User: The target is the Antitoxin SocA-like Panacea domain-containing protein from Cyanophyceae.

Target sequence: MSHQPNIKRISEVIALILRLMGGYIFAKTKLVKIVYLLDVIQARQGNKNFSTAIYKSYYYGPYSDDIDDAINLLTDFGYVEIGQESRFDGNTYYTFTLKDTPCFGELSQKEKNDISQDISQFRDIKLKQILEVVYSTKEYDNTQFGEEVKL

Starting minibinder: FSEELKRLWKEDQQNLKQVRNNFVLLQVAMDDGDIPYGIEKAEKVVEYSKKFIESSKKVIEALKKEQ

A model of the two together, with the target as the first chain:
Amino acid sequence: MSHQPNIKRISEVIALILRLMGGYIFAKTKLVKIVYLLDVIQARQGNKNFSTAIYKSYYYGPYSDDIDDAINLLTDFGYVEIGQESRFDGNTYYTFTLKDTPCFGELSQKEKNDISQDISQFRDIKLKQILEVVYSTKEYDNTQFGEEVKL
Amino acid sequence: FSEELKRLWKEDQQNLKQVRNNFVLLQVAMDDGDIPYGIEKAEKVVEYSKKFIESSKKVIEALKKEQ
């Protein structure tokens, strides 16, 4: 029953994460992996499918098309602005700025509090540290390339 | 395929996954200009590449046994 992604719920999760991170996240990879870690933390506490995003093991670790769809919803409706930032070697990364908070009614106050508790530890952590944590999760480590990450 | 081949293939995939994971971290180090971290991750890439080569050789031998 709960195997269908709920894009509006994922959008509210992303927007809340952005707000808790100070309204700005550098790099799409960081944003995606924080959502993944939230879902892992909640699943370990018995709250399976917390965001409803489905993850697969891929080249850069766990990824989800559902998160991409949620980002598109947020940008199309003007809740999030995507920018670009160049790094030292000339590579560019997407940046995400929260412009407004969606009110779709998909998250309870308790769930918002749960997200706040879970995310507080990631506020000042750099991309490399997030990736090391993600790669160390048993859920991802046990998942073969191209297969769904079982939470 | 035999259970031995399936097991060896899973090991091979795990080694490749470690190469990929460490290469991603090396890329981050290059983007950040973090030389000590970059050296560490480059060494991990080499380490797992060697393991991947060896596990791939085992898969080759197991496939030949399936003929």

Model: All structures and mutation effects discussed here are computed predictions, not measurements.

User: What do Q13E, K17M and N21L do to the binder?

Model: This candidate scores far below the starting template. In the template, K17 hydrogen-bonds to the target's backbone at Y140, D141 and T143, N21 hydrogen-bonds to target Y140, and Q13 grazes target Q144. Methionine and leucine side chains cannot make those bonds, but the candidate has no reliable pose, and the mutations' effects cannot be separated.

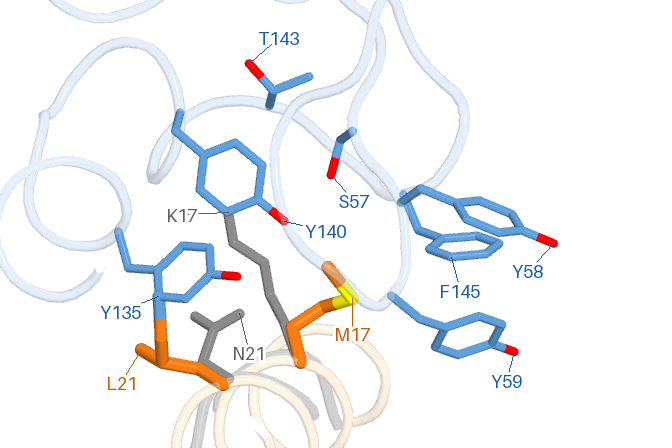
K17M and N21L near target Y135, Y140 and T143, with old side chains gray, new ones orange and target residues blue. These views use one predicted model apiece and draw its polar contacts as dashes; the text goes by what most predictions agree on, which may be fewer bonds.

User: What about L25R, D31G and K41E?

Model: The modelled interaction gets weaker, and the binder's placement becomes uncertain. L25 normally rests against target L131, E132 and Y135, while D31 hydrogen-bonds to target Y93. K41E turns a salt bridge with target E132 into a possible repulsion. Any of these could contribute.

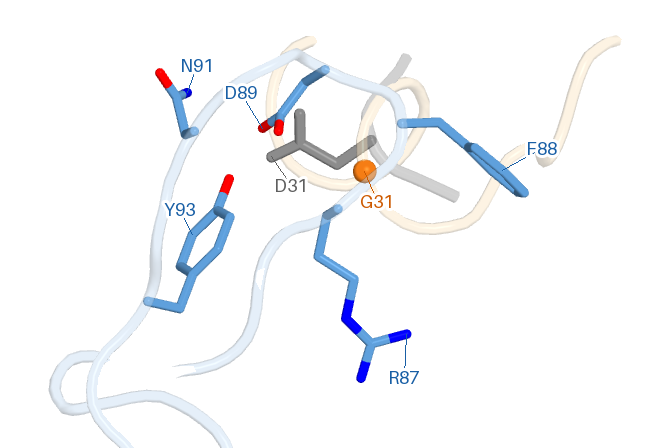
D31G near target R87, D89 and Y93.

User: And Y37H alone?

Model: It is predicted to bind far worse. Y37, on the binder's second helix, lies against target K128 and E132 and hydrogen-bonds to E132. No dependable pose emerges, but histidine is plausibly too short to do both jobs.

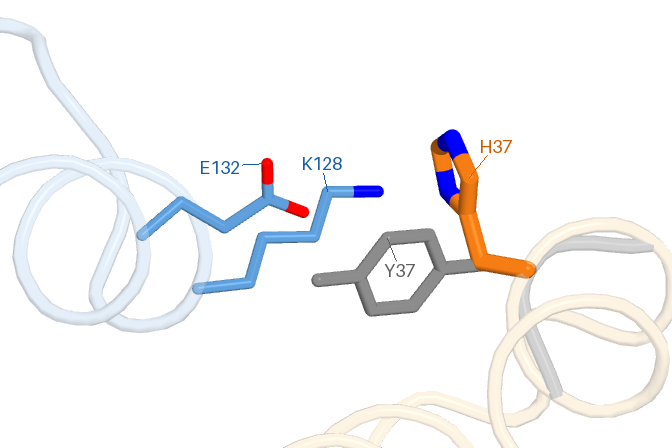
Y37H laid onto the template's pose, beside target K128 and E132.

User: How do R20A and Y37E fare?

Model: They score below the template, without a trustworthy pose. Alanine removes most of the side chain that touches target Y59 and F145, and glutamate puts a negative charge where tyrosine meets target E132. Either could be responsible.

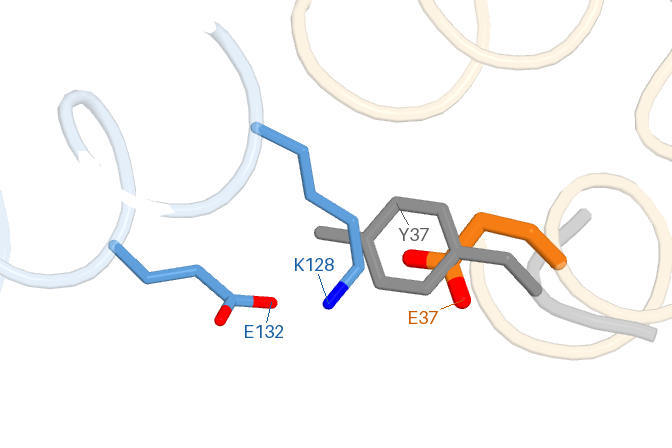
Y37E beside target K128 and E132.

User: What happens with N21K, M30L and Y37F?

Model: The modelled interaction gets much weaker. Phenylalanine lacks the hydroxyl that bonds to target E132, lysine replaces the asparagine bonded to target Y140, and M30 only brushes target F88 and D89 to begin with. The pose is unresolved, and the loss cannot be pinned on the hydroxyl alone.

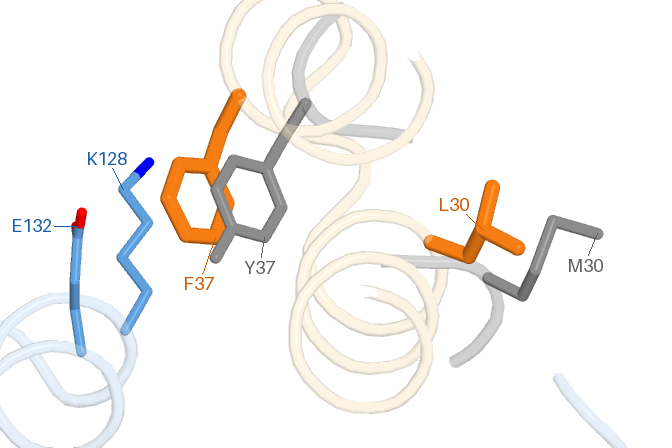
Y37F and M30L, with target K128 and E132.

User: What does Q14H do?

Model: It scores level with the template, which stays in place. Glutamine's hydrogen bond to target D141 gives way to a faint touch from histidine, suggesting that this bond is dispensable here.

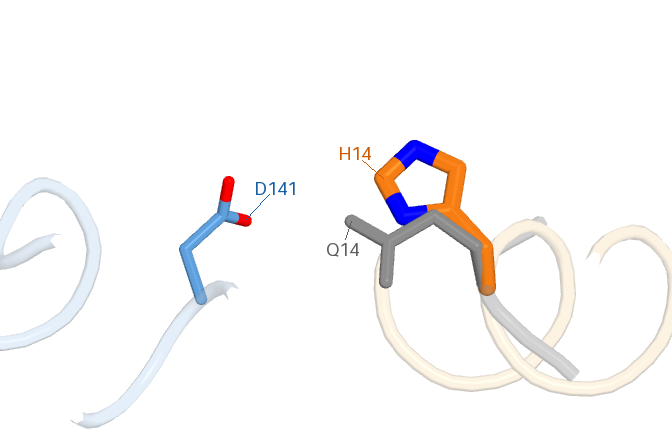
Q14H beside target D141.

User: And D34E with Y37P?

Model: That pair is predicted to bind much worse, with no convincing pose. D34, in the binder's loop, forms a salt bridge with target K128, and glutamate keeps the charge but lengthens the reach. Proline removes the ring and hydroxyl of Y37 and may distort the helix, though neither mutation is isolated.

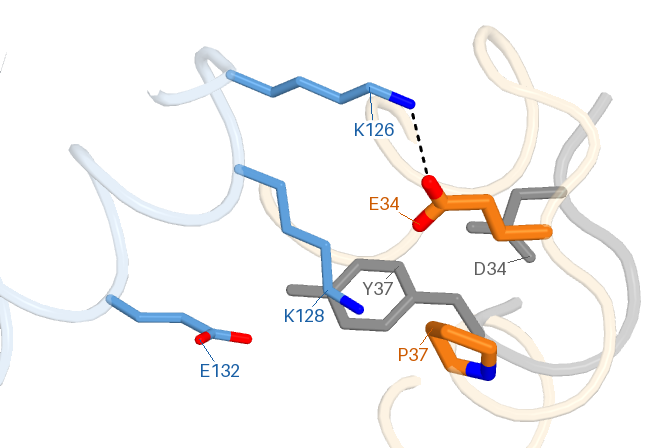
D34E and Y37P near target K126, K128 and E132.

User: What about L25E?

Model: It scores far below the template. Leucine covers a largely hydrophobic patch formed by target L131, Y135 and the side of E132. The new pose is uncertain, but burying a negative charge beside E132 is probably costly.

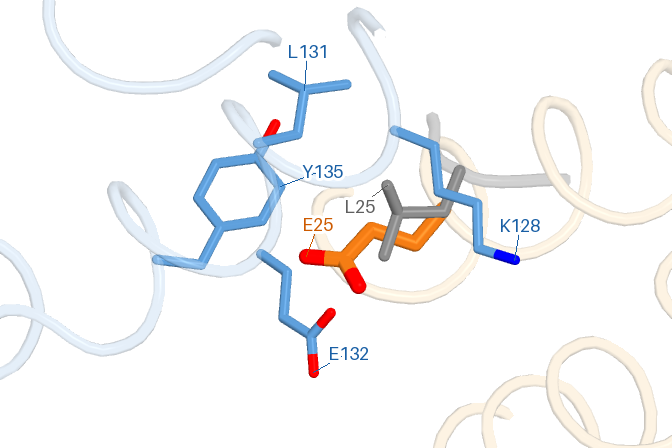
L25E among target K128, L131, E132 and Y135.

User: How does V28W fare?

Model: The modelled interaction gets stronger, and this candidate becomes the template. Valine touches target L127 and K128; tryptophan keeps both and reaches target F26 and Y93, apparently filling spare room with its large ring. Nearby, binder D31 leaves target Y93 and the like-charged D89 for a salt bridge with R87. Binder L25 also gains contact with target K128, and M30 settles against target F88.

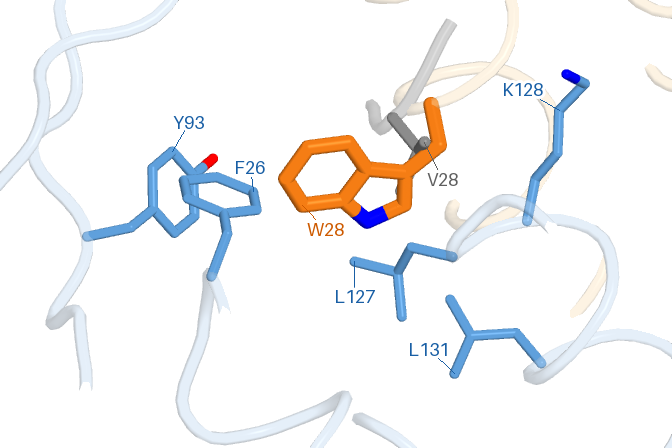
V28W among target F26, Y93, L127 and K128.

User: What do Q18E and D32E do on that template?

Model: Together they are predicted to bind far worse, and the binder has no reliable placement. Q18 hydrogen-bonds to target D141, which glutamate could repel. D32 forms a salt bridge with target K128, and lengthening it may disturb the fit.

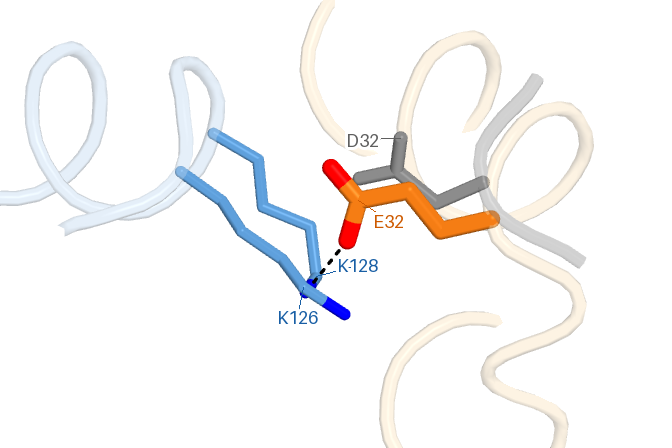
D32E near target K126 and K128.

User: And Q14W, K17R and Q27H?

Model: This candidate scores above the template and replaces it. W14 still hydrogen-bonds to target D141, while R17 keeps lysine's backbone bonds and adds one to target S57. Where Q27 hardly reaches target D89 and Y93, H27 hydrogen-bonds to both. Binder D31 gains contact with target F88, although N21 loses its bond to target Y140 and K10 leaves target Q144. The added polar contacts may explain the gain, but no single mutation can claim it.

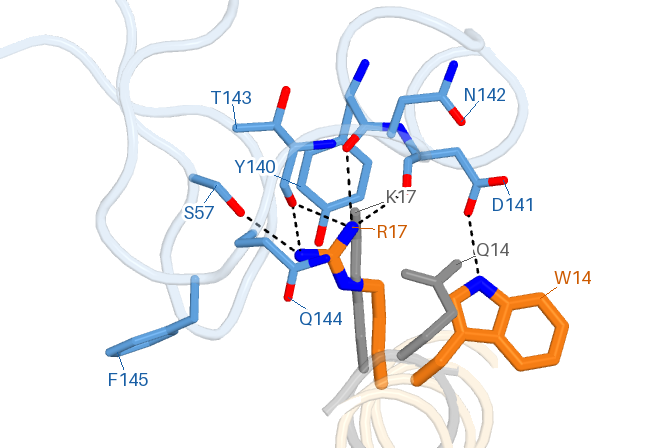
K17R and Q14W near target S57, Y140, D141 and T143.

User: What does D32E do by itself?

Model: The modelled interaction gets weaker. Glutamate keeps the salt bridge with target K128 and also touches K126, but binder W28 loses contact with K128. The longer side chain may shift that lysine away from the tryptophan.

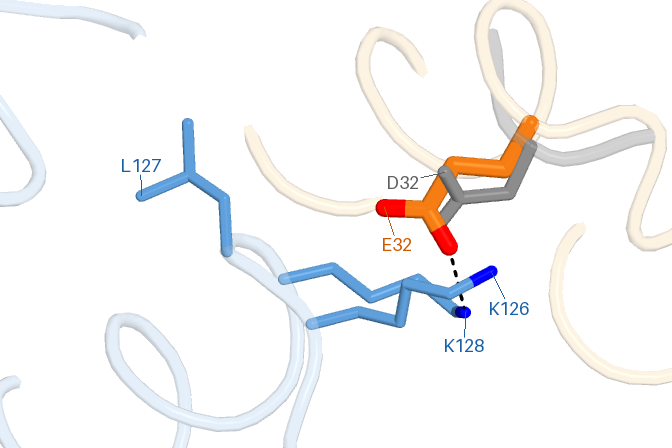
D32E beside target K126, L127 and K128.

User: What about V24P?

Model: It is predicted to bind worse. Proline touches target Y60 just as valine does, yet binder W14 loses its hydrogen bond to target D141. A kink in the binder's first helix could account for that distant effect.

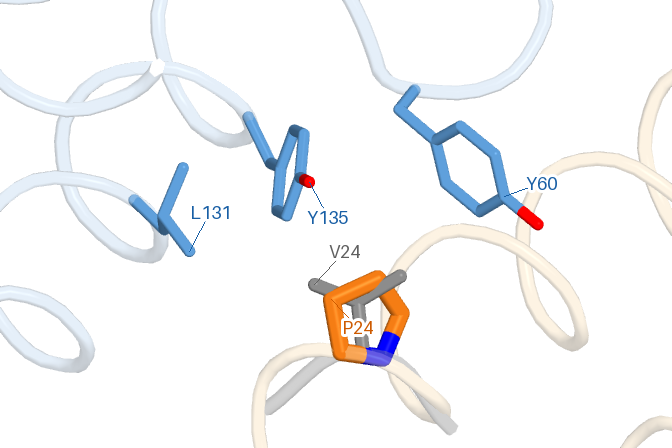
V24P near target Y60, L131 and Y135.

User: How do R17K, D34R and Y37S fare?

Model: They score far below the template, with no dependable pose. D34R brings a positive charge to its former partner, target K128, and serine probably cannot reach target E132 as tyrosine does. R17K restores the starting residue, which makes no bond to target S57 in the starting design. Their separate contributions are unknown.

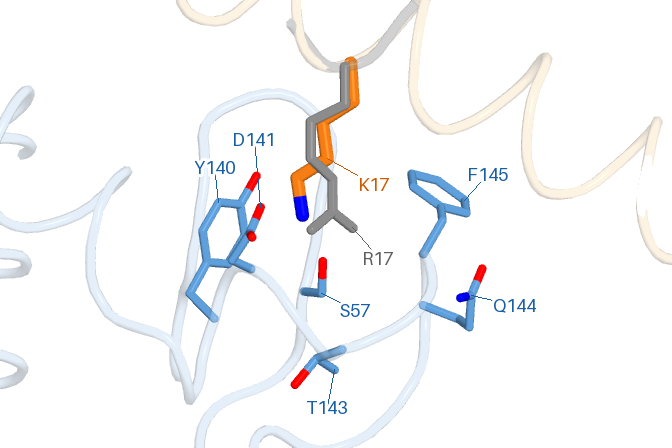
R17K laid onto the template's pose, near target S57, Y140, D141 and T143.

User: And R17Q with V24Y?

Model: This pair is predicted to bind better and is carried forward. Y24 keeps valine's contact with target Y60, extends to L131 and hydrogen-bonds to target T29. Q17 gives up arginine's hydrogen bonds but stays against target Y140. Binder N21 regains its bond to Y140 and Q13 bonds to target Q144, while R20 leaves target Y59 and H27 loses its bond to target D89. Tyrosine's fuller fit is a plausible cause, though it is not tested alone.

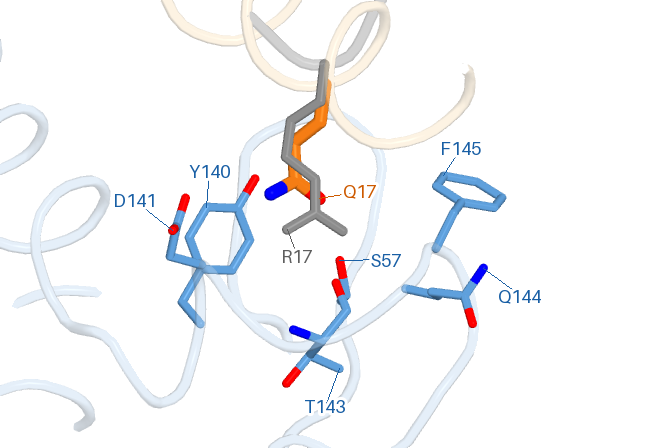
R17Q near target S57, Y140, D141 and T143.

User: What does L25V do?

Model: It scores about the same, so the template is kept. Valine still meets target E132 and Y135 but no longer reaches K128 or L131, and binder D34 fits less closely against K128. A smaller hydrophobic side chain seems tolerable here.

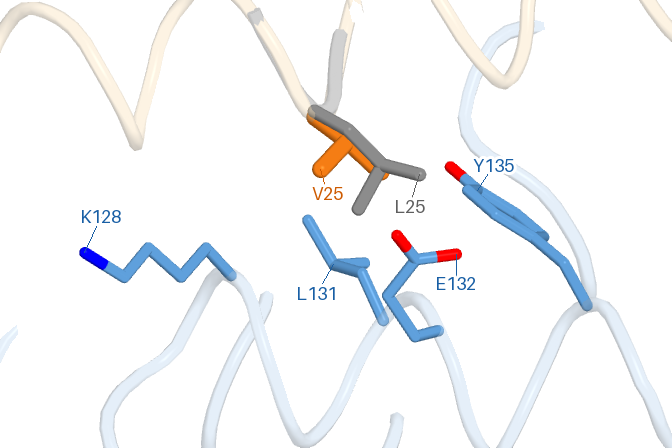
L25V near target K128, L131, E132 and Y135.

User: Which design comes out best?

Model: The one carrying Q14W, K17Q, V24Y, Q27H and V28W. It is predicted to bind far better than the starting design, with a confidently modelled interface.

Best design: FSEELKRLWKEDQWNLQQVRNNFYLLHWAMDDGDIPYGIEKAEKVVEYSKKFIESSKKVIEALKKEQ

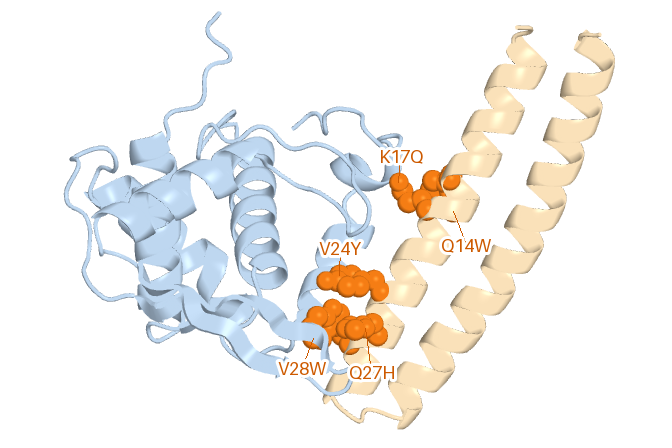
The final complex, with the target pale blue, the binder pale orange and side chains that differ from the start as orange spheres.

User: So what does this target want from a binder?

Model: The predictions favor large aromatics along the binder's first helix. Tryptophan at 28, against target F26, Y93, L127 and K128, is the only gain isolated to one mutation. Tyrosine at 24, reaching target T29, Y60 and L131, helps as part of a pair. Position 25 suits a hydrophobic residue, either leucine or valine.

Around that core, the predictions favor aspartates at 32 and 34 facing target K128, D31 facing target R87, and Y37 and K41 facing target E132. Binder H27 and N21 supply hydrogen bonds to target Y93 and Y140, respectively, though neither is tested alone. Positions 14 and 17 appear more flexible.

The clearest things to avoid are glutamate at 25 or 32, proline at 24, and replacing Y37. Every candidate lacking that tyrosine is predicted to bind worse, although only histidine is tried there by itself.